The target is a DUF952-domain-containing protein from Auriculariales.

Target sequence: MADTAAQSPRFVYKLLSSAPPEPLQSSKPLVTALDEQDGFMHLSTALQVPKTLARFYSKDEFIWIVKIPFTGAFLEASKWDASSTGELFPHLYGDVAVDQEKDGWSIRKVKRAADEDWFKALDGASWLEF

Starting nanobody, numbered sequentially along the chain: QVQLQESGGGSVQAGGSLTLSCAASGYTRGIAVTGWFRQAPGKENEGVAAIGRLLGSTTYADSVKGRFTISRDNAKDTVYLRMNSLKPEDTAIYYCASRRFDPASGEQTFYWGQGTQVTVSS

In silico complex, binder last:
């Protein structure tokens, strides 16, 4: 059984292989093909970002990371679901209106060297706050 | 479990219109796609239209494009099929179906309604 009460992160992250439109006015532009297939938006905590990139974005030399304050309507529409390994991941069910500037959402393009793994590429990234 | 209840079927003259509803109840979190299938007497089951939960992306069978519109009301967990310019060949039992993904098991589950009859007379 998953224990989601141990610690709640201040931020969650959406990983994209292409640039989302800005300014964001809703969560819909962040929906990937996998999200649409599964019926919820896959999200990562700061600690989950490098391993998610290593597993699912292993051939991408750059990625866009959307940093999302885990509060308000976004938090209310989100759930923590266990994966097949039992690890809890945040998932957004439904869509959420967004004022990118007022809500404090930010988007960063991250590029790595061609043979650099994602753990090394993100080492020391202070902007990946828990 | 998800339960699907269709409504709105009935009889109509050719050229008429009907709107079908599919209300979902139970554990509806994670329904990814809802759609309509139809089966006419002596025919194989045919996909008619489908709509995605997150983006509202729609697909239609060629035989209904331009005449049928699928839509979704997330607040009511209900999907609609508006059928215009109905033809006798649209006569069938229409079934609502939903696909749900379970992230813990990785399984996909399909739920079906019991069907609603649409009859189009010439």
């Amino acid at each position: 059984m998953a224990d989601t009460a141990a610690q709640s992160p201040r931020f969650v992250y959406k990983l994209l292989s292409s640039a989302p439109p800005e300014p964001l006015q809703s969560s819909k532009p962040l929906v990937t093909a996998l999200d649409e297939q599964d019926g919820f938006m896959h999200l990562s905590t700061a600690l989950q970002v490098p391993k998610t990139l290593a597993r699912f974005y292993s051939k991408d030399e750059f990625i866009w990371i959307v940093k999302i304050p885990f509060t308000g309507a976004f938090l209310e529409a989100s759930k923590w679901d266990a994966s097949s390994t039992g690890e809890l991941f945040p998932h957004l069910y439904g869509d959420v209106a967004v004022d990118q500037e007022k809500d404090g959402w930010s988007i960063r393009k991250v590029k790595r060297a061609a043979d650099e793994d994602w753990f090394k590429a993100l080492d020391g990234a202070s902007w990946l706050e828990f | 479990q998800v339960q699907l209840q269709e409504s709105g079927g009935g009889s109509v003259q050719a050229g008429g219109s009907l709107t079908l509803s599919c209300a979902a109840s139970g554990y509806t979190r994670g329904i990814a796609v809802t759609g309509w299938f139809r089966q006419a007497p002596g025919k194989e089951n045919e996909g008619v239209a489908a709509i995605g939960r997150l983006l509202g992306s729609t697909t239609y069978a060629d035989s209904v494009k331009g005449r049928f519109t699928i839509s979704r009301d997330n607040a009511k967990d209900t999907v609609y099929l508006r059928m215009n310019s109905l033809k006798p060949e649209d006569t069938a039992i229409y079934y609502c179906a939903s696909r749900r993904f379970d992230p813990a098991s990785g399984e996909q589950t399909f739920y079906w309604g019991q069907g609603t009859q649409v009859t189009v007379s010439s």

All structures and effects described here were computed, and none was measured in an experiment.

The first variant made the mutation Q108N in the binder's CDR3, where the glutamine only grazed target Q37. It was predicted to improve binding and became the running best. N108 had no steady contact with the target, and the salt bridge between binder R29 and target D81 disappeared, so the contacts did not explain the gain.

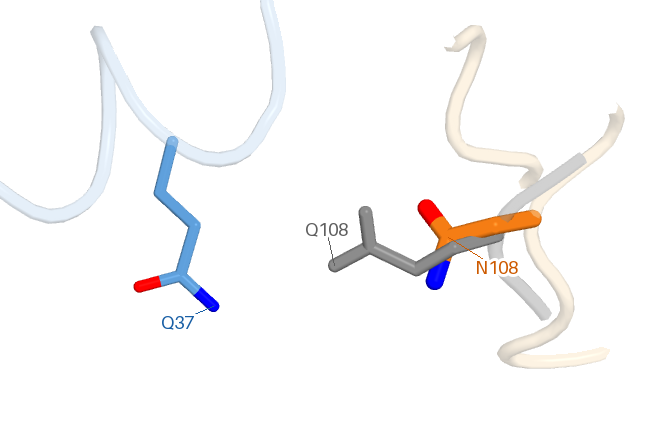
Q108N near target Q37, with the old side chain in gray, the new one in orange and target residues in blue. These views use one predicted model apiece and draw its polar contacts as dashes; the text follows the consensus of the predictions, so the two can differ.

L54T changed a CDR2 leucine that lay against target V31, D35, E36, G39 and F40. This variant was expected to be a much weaker binder than the running best. The model could not place it on the target with confidence. Threonine is shorter and more polar than leucine, and probably could not cover the nonpolar surface offered by V31 and F40.

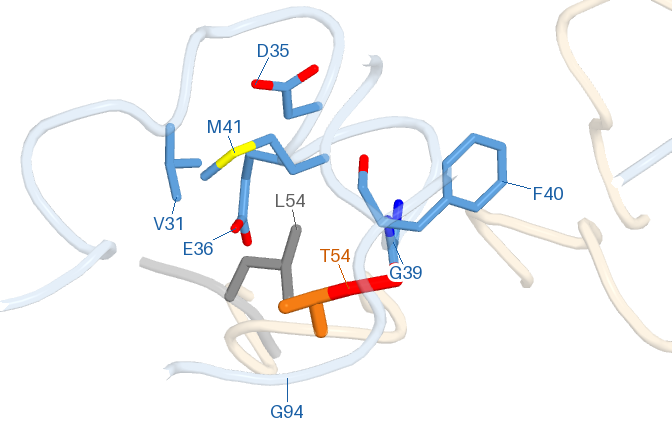
L54T among target V31, D35, E36, G39 and F40.

L54F put an aromatic ring on that same patch in place of the leucine. It scored below the running best. F54 kept the leucine's partners, reached target G94 and hydrogen-bonded to E36 through its backbone. However, binder L55 lost contact with target K28, and binder S57 lost its hydrogen bond to E36. The larger ring may have fitted only by displacing the rest of the loop.

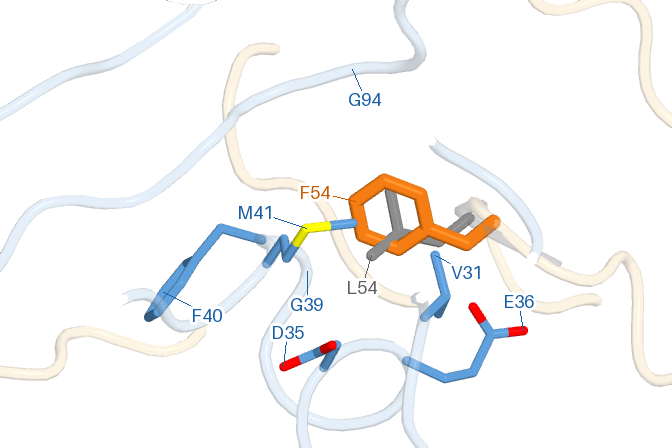
L54F with target V31, D35, E36, G39, F40 and G94.

In CDR3, P103E replaced a proline that rested on target F40, D81 and H91. The mutation was predicted to destabilize the complex severely. The nanobody shifted, with E103 hydrogen-bonding to target H42 and H91 and touching F89. Binder R29 regained its salt bridge and R53 made contacts with target E36 and G39, but binder R99 lost its bond to Q37 and F101 left D38 and F40. The new polar contacts apparently could not make up for dislodging CDR3.

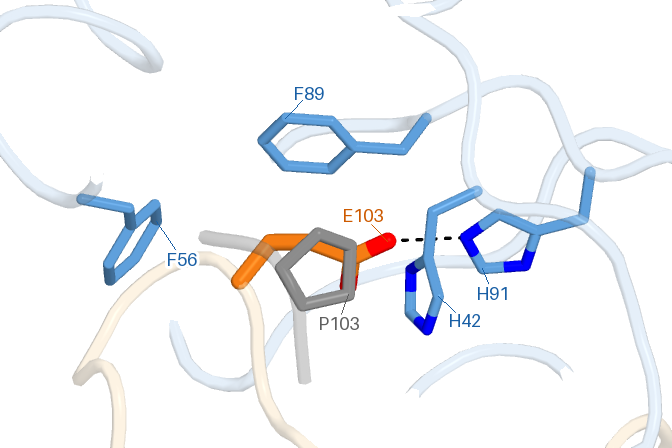
P103E with target H42, F56, F89 and H91, the old binder laid onto the new pose.

S57R altered the CDR2 serine that hydrogen-bonded to target E36. By the model, the variant was about as likely to bind as the running best, and it was not kept. R57 formed a salt bridge with E36, and the bridge from binder R29 to target D81 returned. The cost of desolvating and ordering a long, charged side chain may have cancelled the benefit of pairing it.

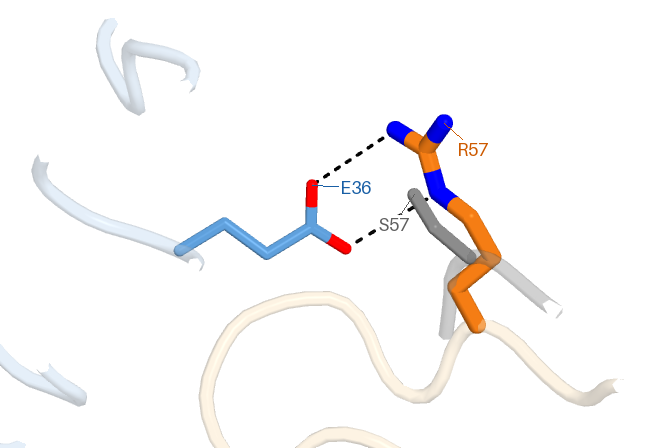
S57R beside target E36.

L54Y returned to the leucine on the target's V31 and F40 patch. It was predicted to impair binding. Y54 hydrogen-bonded to the backbone of target G94, and the backbones of Y54 and binder G56 bonded to E36, but contact with D35 was gone. As with phenylalanine, the L55 contact with K28 and the S57 bond to E36 were lost. That both rings caused these losses suggested that the site had limited room.

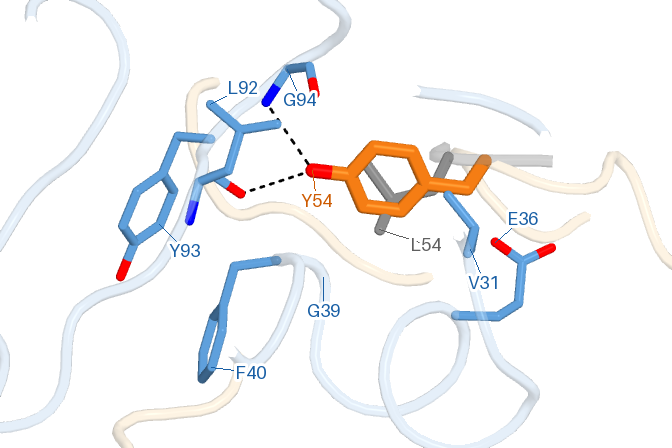
Target V31, E36, G39, F40 and G94 around L54Y.

R99S shortened the CDR3 arginine that hydrogen-bonded to the backbone of target Q37. The result was expected to be a weaker binder. S99 made no lasting target contact, and binder R29 came away from target Y93, although the G56 backbone gained a bond to E36. Serine was probably too short to reach Q37, and it lacked the positive charge that may suit this acidic stretch of the target.

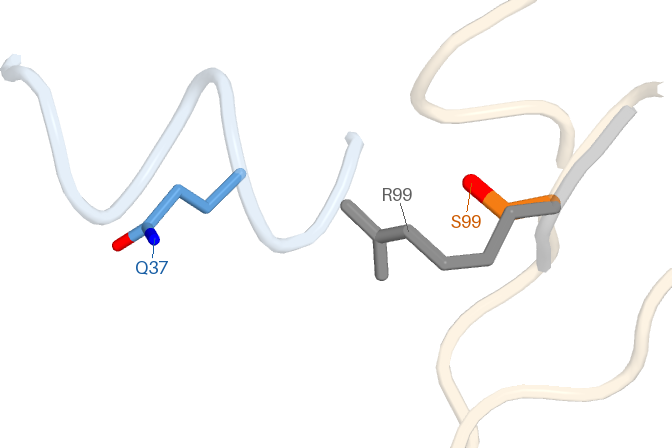
R99S near target Q37.

G52P introduced proline at a CDR2 glycine that only brushed target E36. The model judged this variant less likely to bind. P52 pressed against E36, while binder S57 lost its hydrogen bond to that residue. Proline's ring and restricted backbone may have disturbed the way the loop met the glutamate.

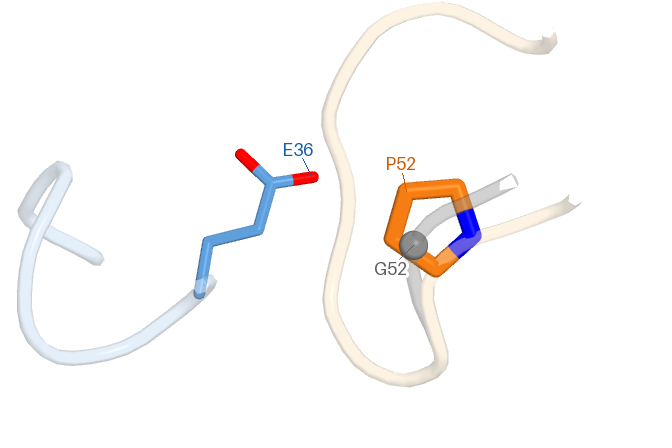
G52P next to target E36.

S57T added a methyl group to the serine whose hydroxyl bonded to target E36. The mutation was predicted to stabilize the complex, and it joined Q108N in the running best. T57 kept the side-chain hydrogen bond and also engaged E36 through its backbone. The branched side chain may have steadied the loop in a shape suited to the glutamate. Given the neutral result with arginine, geometry seemed to matter more here than charge.

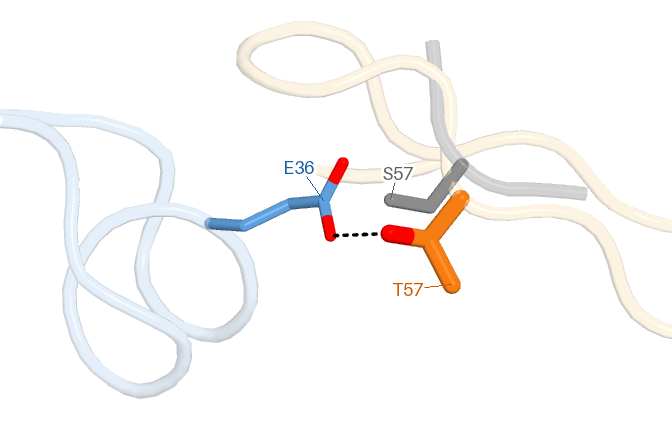
S57T beside target E36.

P103V placed a nonpolar residue of similar size where the proline met target F40, D81 and H91. It scored far below the new running best. V103 touched the same residues, but in CDR2, L54 lost contact with target E36, as did the backbone hydrogen bonds from L55 and T57. Binder R29 also moved close to the like charge of target K79. Since neither valine nor glutamate could stand in for it, proline probably contributed a backbone shape that positioned the whole nanobody.

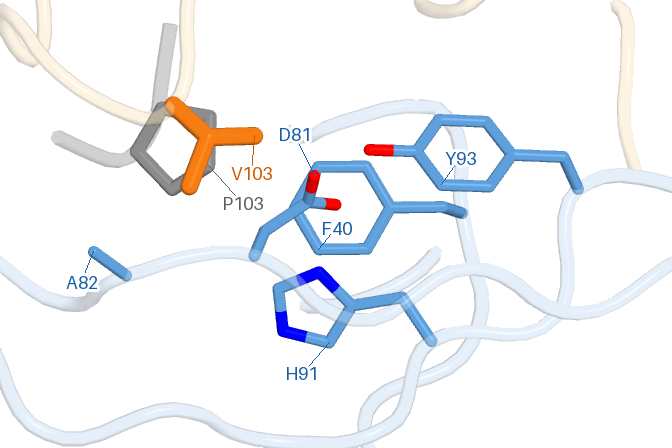
P103V with target F40, D81, A82, H91 and Y93.

R99W swapped the arginine that bonded to the backbone of target Q37 for tryptophan. By the model, binding became much less likely, and no reliable placement of the nanobody emerged. Together with the serine variant, this suggested that the position needed arginine's flexible reach and hydrogen-bonding tip, which a bulky, rigid ring could not supply.

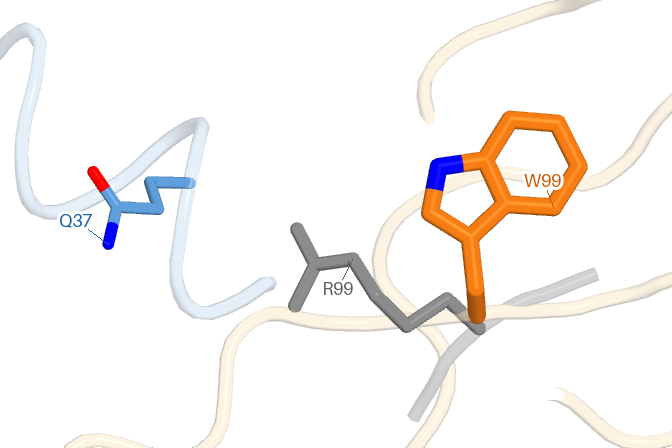
R99W near target Q37.

R53S changed a CDR2 arginine that made only glancing contact with target E36. It was predicted to impair binding greatly. S53 was just as marginal a contact, but binder L54 lost its contact with E36, P103 with D81 and A104 its close fit against A82. The arginine's own contacts did not account for so large an effect. It may have supported the binding loops or complemented the target's nearby negative charge.

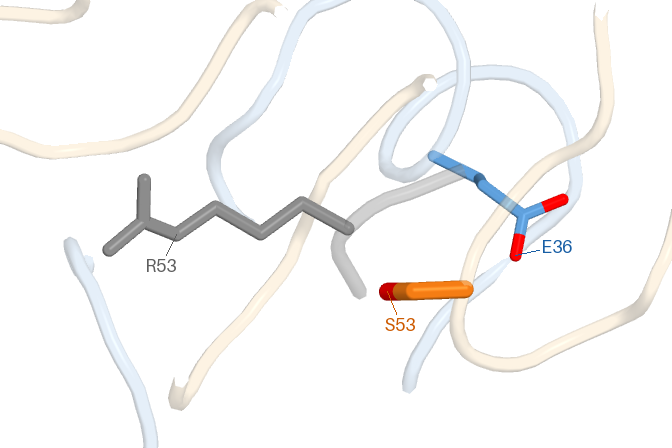
R53S close to target E36.

L55Y enlarged the CDR2 leucine that lay against target V31 and E36 and bonded to E36 through its backbone. A weaker binder was expected from this change. Y55 retained V31 and the backbone bond, and added both a contact and a backbone hydrogen bond with target K28. However, neither it nor binder L54 rested against E36 any longer. The ring may have drawn the loop toward K28 and loosened its fit around the glutamate.

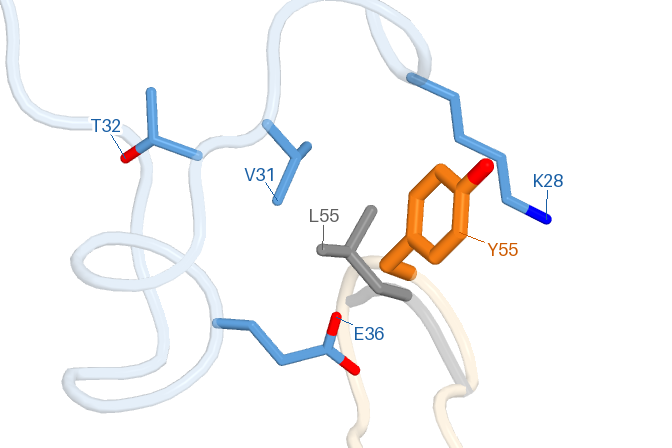
L55Y with target K28, V31, T32 and E36.

In CDR1, R29L replaced an arginine that leaned on target Y93. The variant scored far below the running best. L29 found no steady partner on the target, and binder A104 no longer sat snugly against target A82. Leucine probably lacked the reach to meet Y93, and it could not offer the tyrosine ring a positive charge. The arginine thus appeared to matter even without its salt bridge to D81.

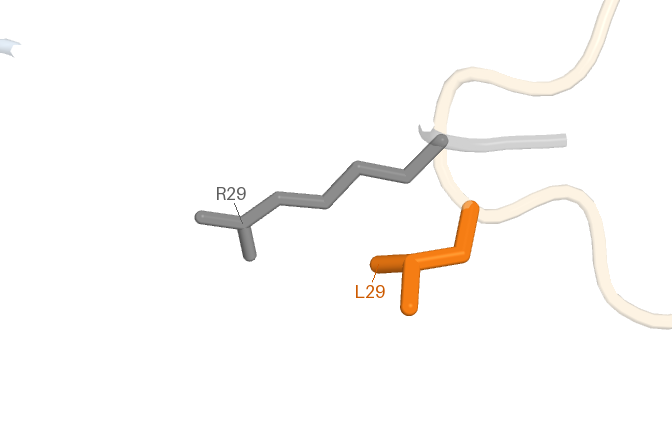
R29L, with the old binder laid onto the new pose and no target residue close enough to be drawn.

P103E was then made on the background containing T57, again removing the proline that sat on target F40, D81 and H91. The complex was predicted to be strongly destabilized. The nanobody shifted as before, with E103 bonding to target H42 and H91 and touching F89. Binder R29 paired with D81, and the R53 and L54 backbones bonded to E36, but R99 and F101 again lost their partners. Threonine at position 57 evidently could not offset the disruption of CDR3.

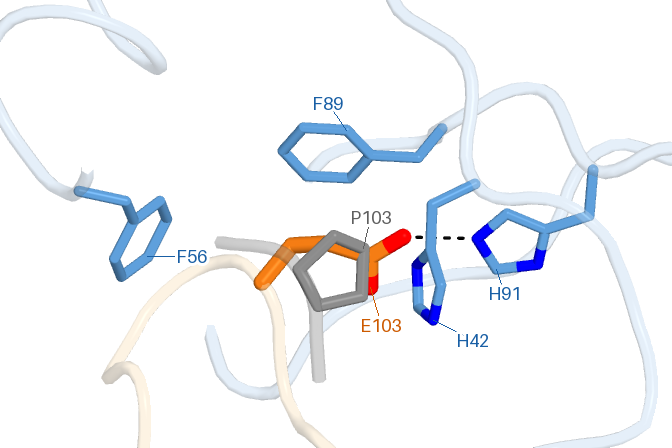
P103E with target H42, F56, F89 and H91, the old binder laid onto the new pose.

The best design overall carried Q108N and S57T. It was expected to be a much stronger binder than the starting nanobody, and its interface was predicted with moderate confidence.

Final sequence: QVQLQESGGGSVQAGGSLTLSCAASGYTRGIAVTGWFRQAPGKENEGVAAIGRLLGTTTYADSVKGRFTISRDNAKDTVYLRMNSLKPEDTAIYYCASRRFDPASGENTFYWGQGTQVTVSS

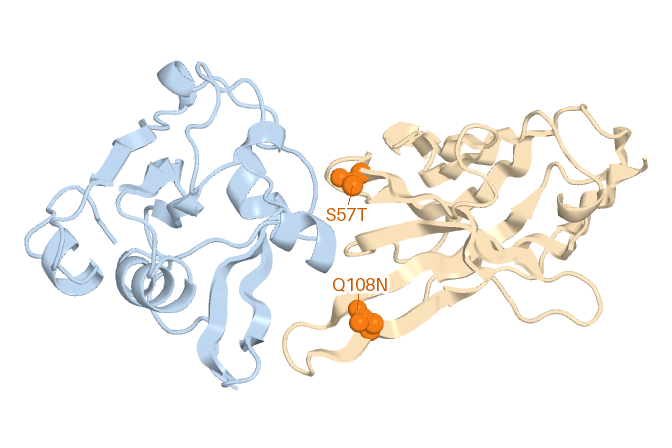
The final complex, with the target in pale blue, the binder in pale orange and the side chains that differ from the start as orange spheres.

On this target, the predictions favored a CDR2 fitted closely around the helical residue E36, with backbone hydrogen bonds from binder L55, G56 and T57. Position 57 did best with a small, branched hydroxyl side chain. Positions 54 and 55 suited leucine, a medium-sized nonpolar residue, to cover target V31 and, from position 54, F40. Glycine was preferred to proline at 52, and arginine to serine at 53 despite its slight contact.

In CDR3, the model favored arginine at 99 to reach the Q37 backbone and proline at 103 against F40, D81 and H91. Binder F101 on target D38 and F40, and A104 with its backbone bond to A82, completed that surface but were never mutated. Asparagine was preferred to glutamine at 108 for reasons the contacts did not reveal, and CDR1 did better with the long, charged R29 against target Y93 than with leucine.

The predictions argued against aromatic rings at 54, 55 and 99, against shorter side chains at 29, 53, 54 and 99, and against replacing P103. Extra salt bridges or hydrogen bonds were not enough by themselves, and variants that gained them while loosening the hold on E36 or F40 were predicted to bind more weakly.